# An antibody Fv against a DsrH/TusB family protein

The target is a DsrH/TusB family sulfur metabolism protein from Alteromonas, possibly a single domain of it.

Target sequence: MLYTIRHAQLVAWQKSILEKLTSNDCVIFAEDGVYCLREKVLSGNANVYAIKQDCVSRGIDTSKAELIDYDKWVTLSTIQQHWLNL

Starting Fv, with VH and VL each numbered sequentially: VH: QVQLVQSGAEVKKPGASVKVSCKASGYTLTDSYINWVRQAPGQGLEWIGVIDFEEGKTWLDQKFKDRVTITVDKSTSTAYMELSSLRSEDTAVYYCARNRKNNSALRYWGQGTLVTVSS VL: EIVLTQSPATLSLSPGERATLSCRASESNSESLALNLNWFQQKPGQPPKLLIHAFFLLASGVPSRFSGSGSGTDFTLTISSLEPEDFAVYFCQQNYNHPRTFGGGTKVEIK

In silico complex, binder last:
């Protein structure tokens, strides 16, 4: 499943979902959600991405995520049958 | 920077064991999986198994299950793969390769360790 | 176990030509498989080098002449215009299921 994080803070129920993810899941930090990458993010074994443009504009160092642009985000979204904004 | 440096080449007789080391530099290994992959001369790549560096849990290919032990030593940032009951078909280059828990891609590879099994 | 079948086994081309390499998977959970389908380049005496992950995402430092595509269980690596350094063996690889598996490889050789 594709999970998109658009807000700077995660609440307990969001963290609980992310901690249980597997390599079959994908997490994308976009918009203000990239601020979450300043801290350790528990995403289980999911592949974690961040939008490059959003990180650069906000000064976020993203050694914790693979950077992608917006068109790659669209492509990832089109190959997933199920997705969720958190 | 993350580097994976493996132990040197080994020559073994059939029936012996070999233990290959993979030493990492860098403090991020606690969120890492260390994979072992081999390649026989002129052949393709064969995945052997993986260890969670922090927790020590392993996953092994079924064909190696009774002959391979994968371990870690956190104090030296080193992973080990031991293969027992060696046969001539075990002659190969053995690689360690690292992925982070949040990125399954094998970006970092050791230089390889040639293990030759000959009578 | 997921079997990855690469074709052709050997691709004989000249510099400047387009190379198209195929990888077909034995299982069809296509959305999760695609997210976990990778491509590697290997030159003699060297470890494999990651080129593409998630079937289409270029790894850092990989030239834009490399691209990946795919649908279902069929995946393609394309080199738009071969450079001398691109003559190598290429492997597809999956991390969707244990055991992890590699394709048999495609050797791209100079004609």
């Amino acid at each position: 499943m594709l999970y998109t994080i658009r807000h700077a803070q995660l609440v307990a129920w969001q963290k609980s979902i992310l901690e249980k993810l597997t390599s079959n899941d994908c997490v994308i930090f976009a918009e203000d959600g990239v601020y979450c990458l300043r801290e350790k993010v528990l995403s289980g074994n999911a592949n974690v991405y961040a939008i490059k443009q959003d990180c650069v504009s906000r000064g976020i160092d993203t050694s914790k995520a693979e950077l992608i642009d917006y068109d790659k985000w669209v492509t990832l979204s089109t190959i997933q049958q199920h997705w969720l904004n958190l | 920077q993350v580097q994976l440096v493996q132990s040197g080449a080994e020559v073994k007789k059939p029936g012996a064991s070999v233990k290959v080391s993979c030493k990492a530099s860098g403090y991020t290994l606690t969120d890492s999986y260390i994979n072992w992959v081999r390649q026989a001369p002129g052949q393709g790549l064969e995945w052997i198994g993986v260890i969670d560096f922090e927790e020590g849990k392993t996953w092994l290919d079924q064909k190696f299950k009774d002959r391979v032990t994968i371990t870690v030593d956190k104090s030296t940032s080193t992973a080990y793969m031991e293969l027992s009951s060696l046969r001539s078909e075990d002659t190969a280059v053995y690689y360690c390769a690292r992925n982070r828990k949040n990125n399954s891609a094998l970006r970092y590879w050791g230089q390889g360790t040639l293990v030759t099994v000959s009578s | 176990e997921i079997v990855l079948t690469q074709s052709p086994a050997t691709l004989s081309l000249s510099p400047g030509e387009r190379a198209t390499l195929s990888c077909r998977a034995s299982e069809s959970n296509s959305e999760s498989l695609a997210l976990n389908l990778n491509w590697f380049q290997q030159k003699p005496g060297q470890p494999p080098k990651l080129l593409i992950h998630a079937f289409f995402l270029l790894a850092s430092g990989v030239p834009s002449r490399f691209s990946g595509s795919g649908s279902g269980t069929d995946f393609t690596l394309t080199i738009s215009s071969l450079e001398p350094e691109d003559f190598a063996v290429y492997f597809c690889q999956q991390n969707y299921n244990h055991p992890r598996t590699f394709g048999g490889g495609t050797k791209v050789e100079i004609k």

All structures and binding effects described here are predicted by computation rather than measured in a laboratory.

## CDR-H3 and CDR-L1 beside the target's strands

What does VH N102->S + VH S104->P, both in CDR-H3, do to the starting design?

Prediction: The modelled interaction gets weaker. Originally, VH N102 packs against target V48 and pairs with it backbone to backbone, while VH S104 hydrogen-bonds to target N47 through both backbone and side chain. The variant cannot be placed reliably on the target. Proline lacks a backbone NH and a hydroxyl, which could matter, but the two mutations cannot be judged separately.

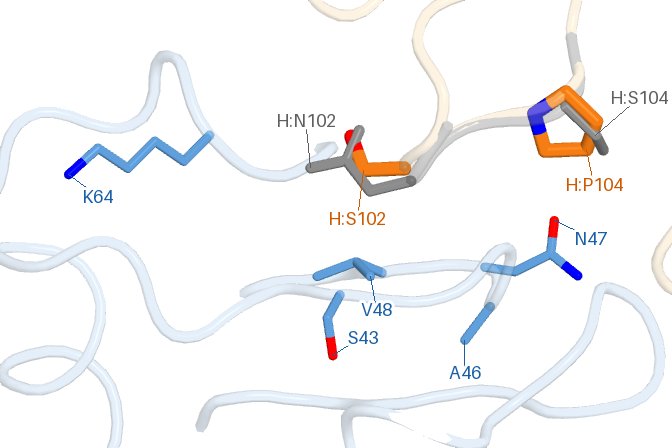
VH N102->S + VH S104->P near target A46, N47 and V48, with old side chains gray, new ones orange and target residues blue. Here and below, any dashes link polar atoms that lie close in one sampled model; the text follows the consensus of the predictions, so the two can differ.

How does VH S104->G + VL L35->R, in CDR-H3 and CDR-L1, compare?

Prediction: Predicted affinity decreases. Glycine removes the hydroxyl that bonds to target N47. Arginine puts a long, charged side chain where leucine grazes target residues including C26, L76 and I79. Either could be disruptive, but the binding arrangement is again too uncertain to read. The starting design remains the template.

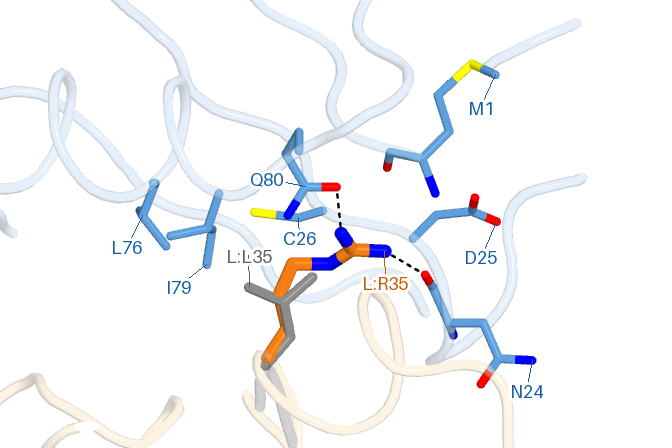
VL L35->R near target C26, L76, I79 and Q80.

What follows from VH N103->Q in CDR-H3?

Prediction: This mutation is predicted to boost binding. Asparagine only brushes target A46, N47 and E66, whereas glutamine hydrogen-bonds to the backbone of target S63 and rests against A65. Its extra methylene probably brings the amide within reach of that loop. VH N102 also gains a bond to the target A46 backbone, while VH Y33 loses one to target N45. The variant becomes the template.

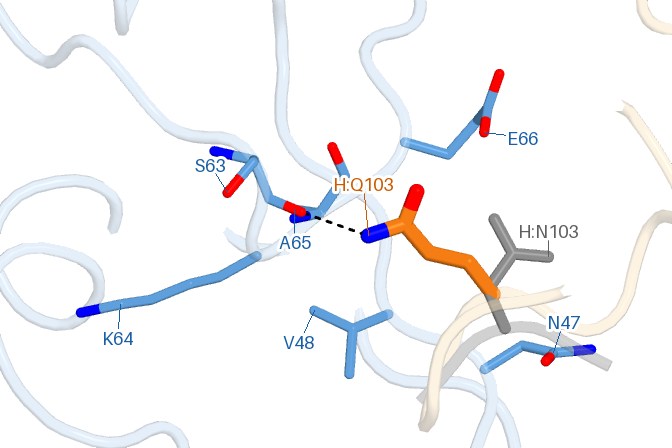
VH N103->Q near target S63, A65 and E66.

What happens when both alanines are replaced in VH A105->M + VL A34->P?

Prediction: Predicted affinity increases, and both mutations are kept. Neither alanine has a lasting contact with the target. Methionine, in CDR-H3, lightly touches target Y49 and E66, while proline, in CDR-L1, makes no steady contact. The backbone of nearby VL E31 gains a hydrogen bond to target Q80. Added surface or a stiffer loop could account for the gain, but neither mutation is tested alone.

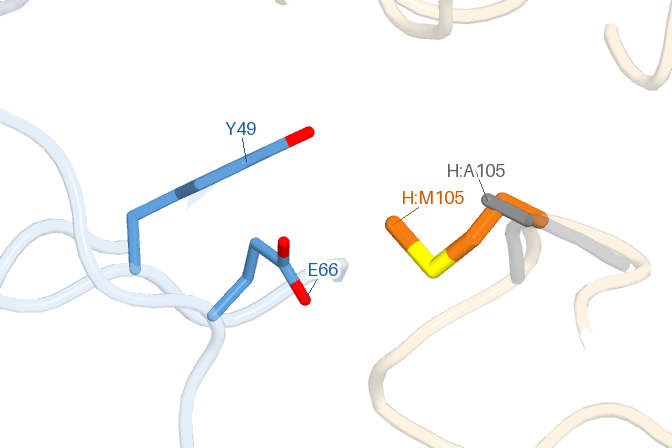
VH A105->M near target Y49 and E66.

How does VH Q103->S fare on this template?

Prediction: The variant is inferior by the score. Serine gives up glutamine's bond to the target S63 backbone and its packing against A65, and only grazes target N47. VH M105 now packs against target E66, but the template stays ahead. Like asparagine, serine is probably too short to reach the S63 loop.

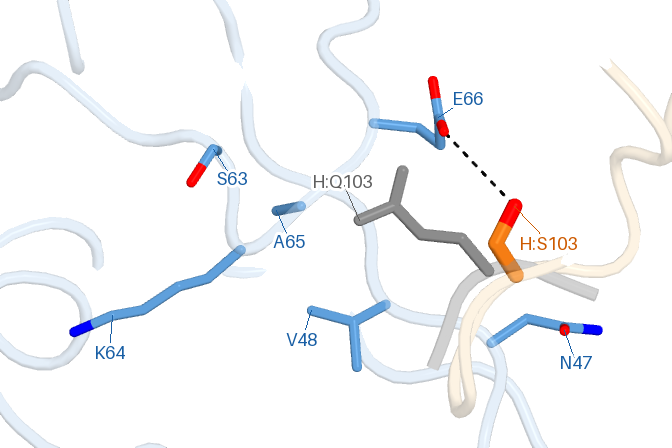
VH Q103->S near target N47, S63 and A65.

## CDR-H3 and the L2 and L3 loops

What is the effect of VH R107->N + VL R100->G, in CDR-H3 and CDR-L3?

Prediction: The pair is predicted to diminish binding. VH R107 forms a salt bridge with target E66, which the shorter, neutral asparagine cannot replace. VH S104 also loses its bonds to target N47, although VL Y96 gains one to target N24. VL position 100 has no steady target contact with either residue. The VH losses are the likelier cause, though an indirect effect of glycine remains possible.

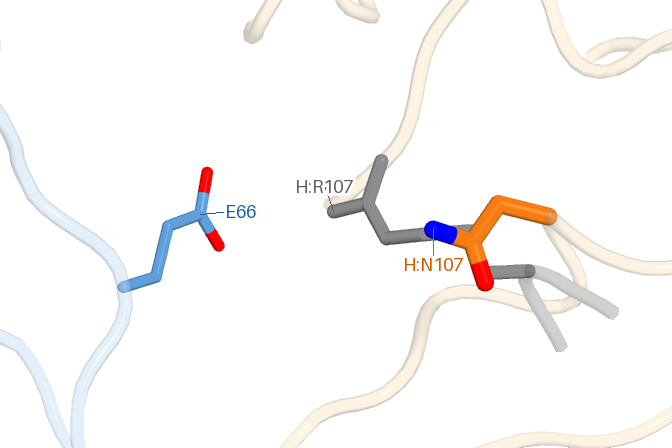
VH R107->N near target E66.

What does VL P99->L in CDR-L3 bring?

Prediction: Predicted affinity is higher, and leucine joins the template. Neither residue contacts the target consistently, and VL E31 even loses its hydrogen bonds to target Q80 and Q81 and its packing against Q80. The contacts do not explain this gain; a change in loop shape is one possibility.

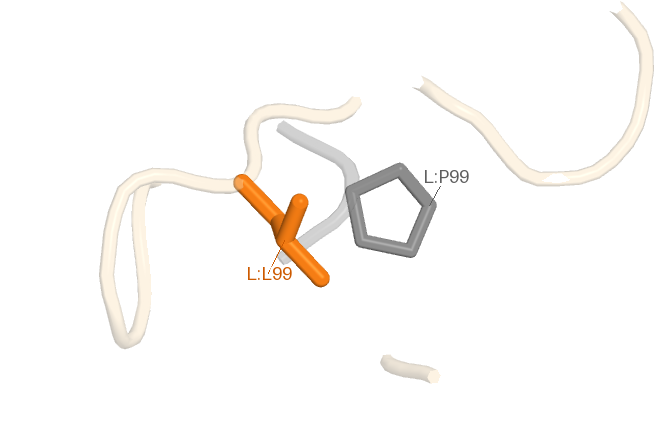
VL P99->L, with no target residue close enough to be drawn.

How does the interface respond to VL L57->G + VL Y96->D, in CDR-L2 and CDR-L3?

Prediction: The modelled interaction gets much weaker. Leucine lies against target Y49, I68 and K72, and glycine leaves that patch uncovered. Tyrosine packs against target N24, which aspartate hardly reaches. The framework residue VL H53 also shifts its packing from target E66 to Y49. Lost packing is a plausible cause, though each mutation's share is unknown.

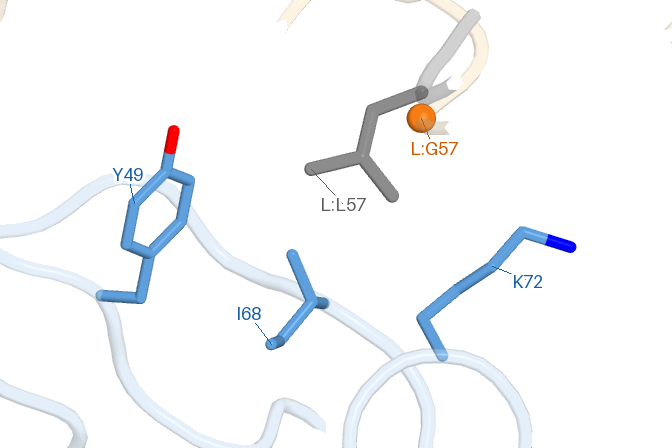
VL L57->G near target Y49, I68 and K72.

## CDR-H3 around target G44 to V48 and S63

What happens when an amide becomes an acid in VH N102->D?

Prediction: Predicted affinity decreases sharply. Aspartate keeps the backbone pairing and packing with target V48, but loses asparagine's hydrogen bonds to the backbone of target G44 and A46. VL N36 also loses its bond to target N47, while VL H53 gains packing against target Y49. Asparagine can donate hydrogen bonds to backbone carbonyls, whereas a charged carboxylate cannot. That probably explains why a residue of such similar shape fares so differently.

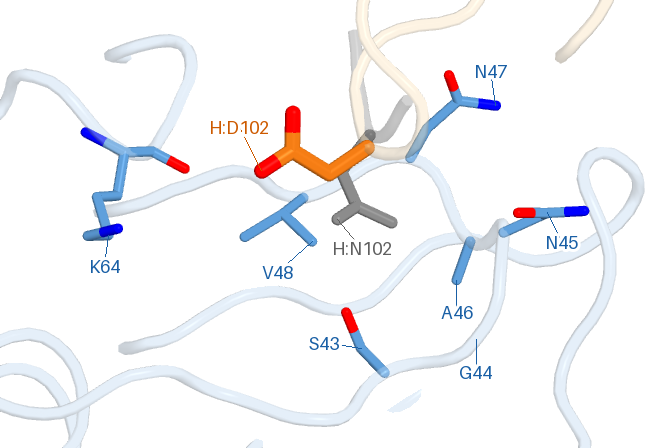
VH N102->D near target G44, A46 and V48.

What comes of VH Q103->S + VL N95->T, the latter in CDR-L3?

Prediction: Predicted affinity is lower than the template's. Serine again forfeits the bond to the target S63 backbone and only brushes target N47, and VH S104 loses its side-chain bond to N47. Neither residue at VL position 95 makes a steady target contact. The result agrees with that of serine alone and leaves threonine's own effect unclear.

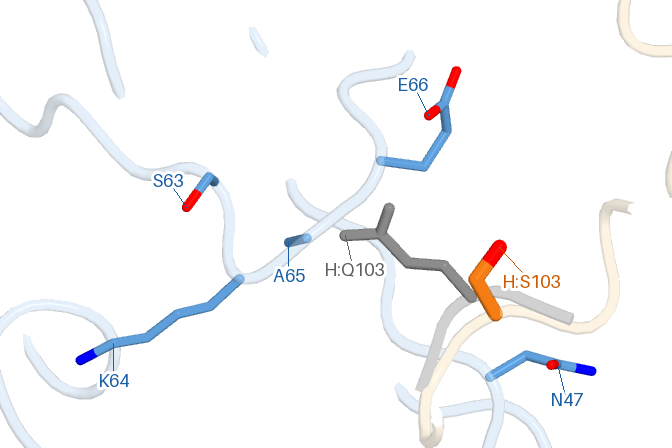
VH Q103->S near target N47, S63 and A65.

How does VH N102->T + VH S104->N compare with the template?

Prediction: It is inferior by the score. Threonine retains the contacts with target V48 but, like aspartate, lacks the bonds to the target G44 and A46 backbone. The new asparagine preserves the bonds to target N47 and adds packing there, and VL E31 gains a bond to target H82. The missing amide at VH position 102 is the likelier cause, although the pair does not isolate it.

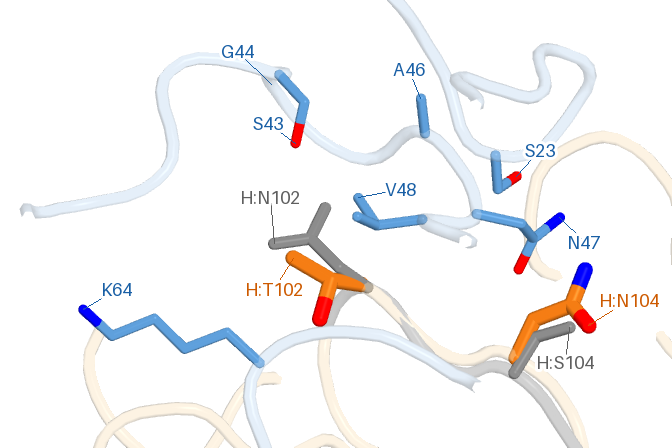
VH N102->T + VH S104->N near target G44, A46, N47 and V48.

What does an aromatic ring do in VH K101->Y?

Prediction: Predicted affinity is essentially unchanged, so the template keeps lysine. Lysine only skims target G44, N45 and A46, and tyrosine makes no steady contact. This side chain appears to contribute little to the interface.

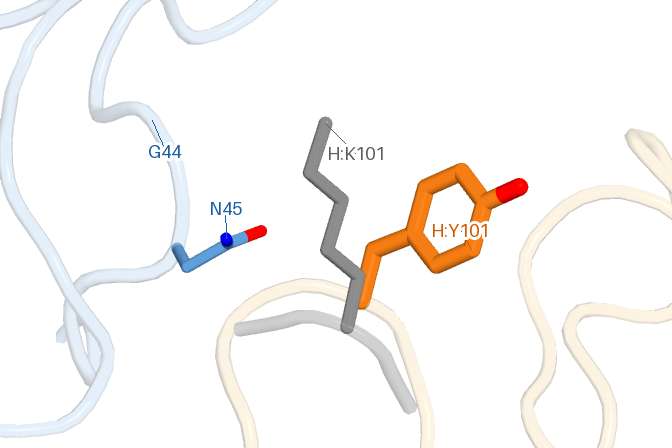
VH K101->Y near target G44 and N45.

## The target's helical face and the surrounding loops

What is the result of VH Y33->W + VL F55->R, in CDR-H1 and CDR-L2?

Prediction: The modelled interaction gets weaker. Tyrosine and tryptophan both just graze target N45. Phenylalanine, however, packs against the helical target residue I79, which arginine scarcely touches. A charged side chain probably suits this nonpolar spot less well, though tryptophan may contribute too. The variant is not kept, despite new packing between VL H98 and target N45.

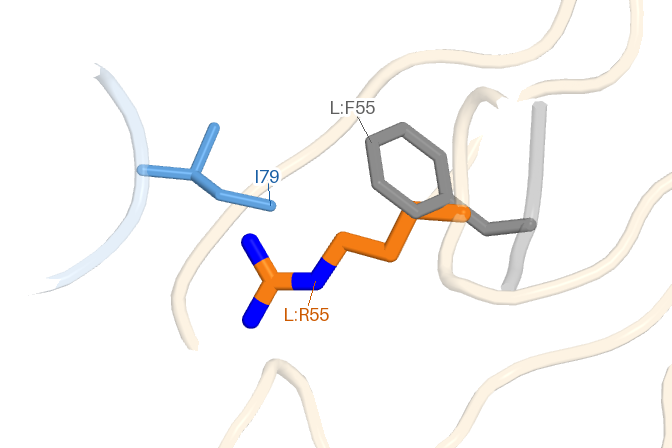
VL F55->R near target I79.

What does VL L35->E do in CDR-L1?

Prediction: Predicted affinity decreases. Leucine packs against target C26 and Q80; glutamate keeps the C26 contact and hydrogen-bonds to Q80 instead. VL N97 gains bonds to target S23, while VL N36 loses its bond to target N47. The new bonds may not repay the cost of partly burying a charge, a reading that also fits the earlier variant with arginine here.

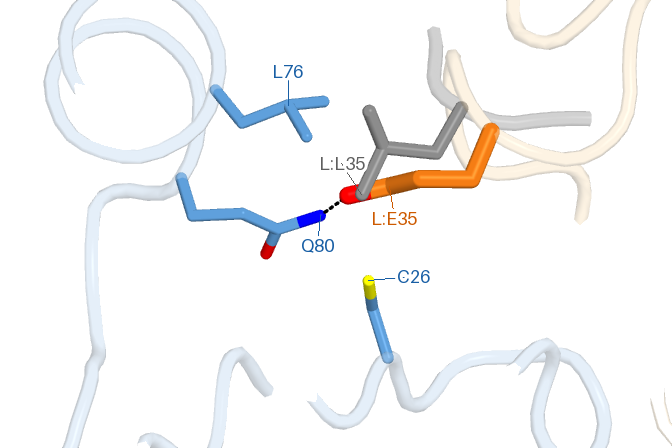
VL L35->E near target C26, L76 and Q80.

Does exchanging one basic residue for another in VH R100->K matter?

Prediction: The modelled interaction stays about the same, and arginine is retained. At this CDR-H3 position, arginine makes only glancing contact with target S63, while lysine hydrogen-bonds to both its backbone and its side chain. Such bonds may do little more than replace bonds to water.

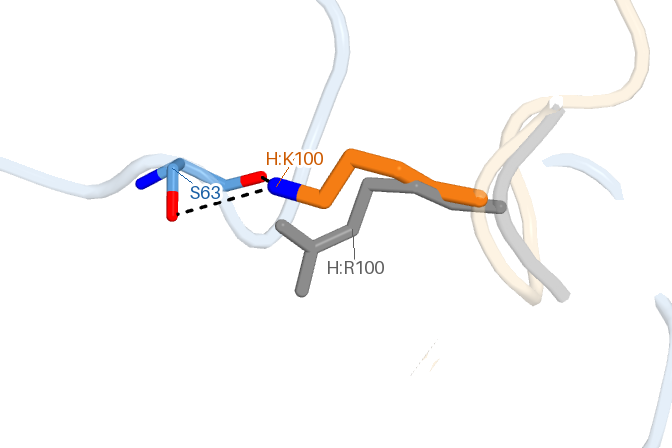
VH R100->K near target S63.

How does VL N36->H + VL A59->E, in CDR-L1 and CDR-L2, fare?

Prediction: The variant is superior by the score, and both mutations are kept. Asparagine bonds to target N47 and the S23 backbone; histidine instead packs against target N24 and bonds to its backbone. VL S32 loses its packing on N24, VL E31 gains a bond to target H82, and VL H53 gains a bond and packing with target Y49. Glutamate replaces a noncontacting alanine and sits near the like charge of target E66, which is normally unfavorable. Histidine and the rearranged contacts therefore seem the likelier source of the gain, but neither mutation is tested alone.

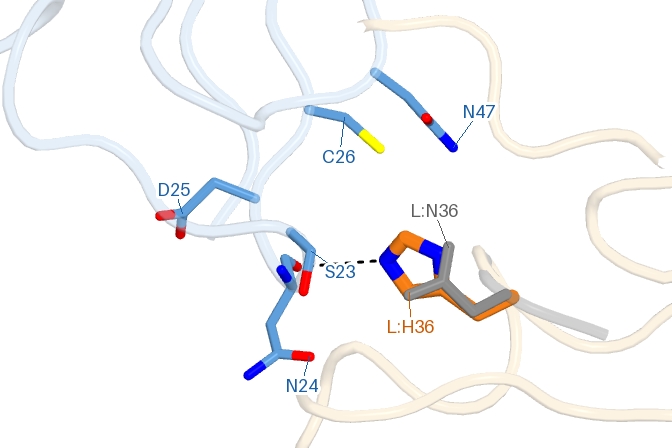
VL N36->H near target S23, N24 and N47.

## The assembled interface

The best design overall carries VH N103->Q + VH A105->M + VL A34->P + VL N36->H + VL A59->E + VL P99->L. Its predicted affinity is far higher than that of the starting design, and its interface is modelled with moderate confidence.

Final sequence: VH: QVQLVQSGAEVKKPGASVKVSCKASGYTLTDSYINWVRQAPGQGLEWIGVIDFEEGKTWLDQKFKDRVTITVDKSTSTAYMELSSLRSEDTAVYYCARNRKNQSMLRYWGQGTLVTVSS VL: EIVLTQSPATLSLSPGERATLSCRASESNSESLPLHLNWFQQKPGQPPKLLIHAFFLLESGVPSRFSGSGSGTDFTLTISSLEPEDFAVYFCQQNYNHLRTFGGGTKVEIK

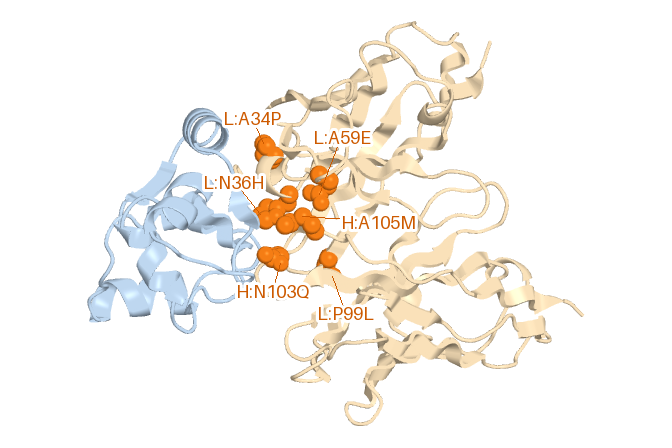
The whole final complex, with the target pale blue, the binder pale orange and side chains that differ from the start as orange spheres.

## What this target wants from a binder

Along the target's G44 to V48 stretch, the predictions favor asparagine at VH position 102, bonding to the target backbone, and a polar residue such as VH S104 facing N47. They also favor keeping VH R107 opposite target E66. Glutamine does better than shorter residues at VH position 103, although in the final model it is VH R100 that bonds to target S63.

On the helical face and adjoining strands, the predictions favor nonpolar side chains: VL L35 against target C26, VL F55 against target I79 and VL L57 against target K72. VL F56 covers target K72, T75 and L76 but is never varied. Around target N24, the favored design uses the rings of VL H36 and VL Y96. Much of this evidence comes from paired mutations, so individual contributions are uncertain.

The clearest substitutions to avoid, by these predictions, are aspartate at VH position 102, serine at VH position 103 and glutamate at VL position 35. Variants that put glycine or proline at VH position 104, remove the salt bridge to target E66 or strip packing from CDR-L2 are also disfavored.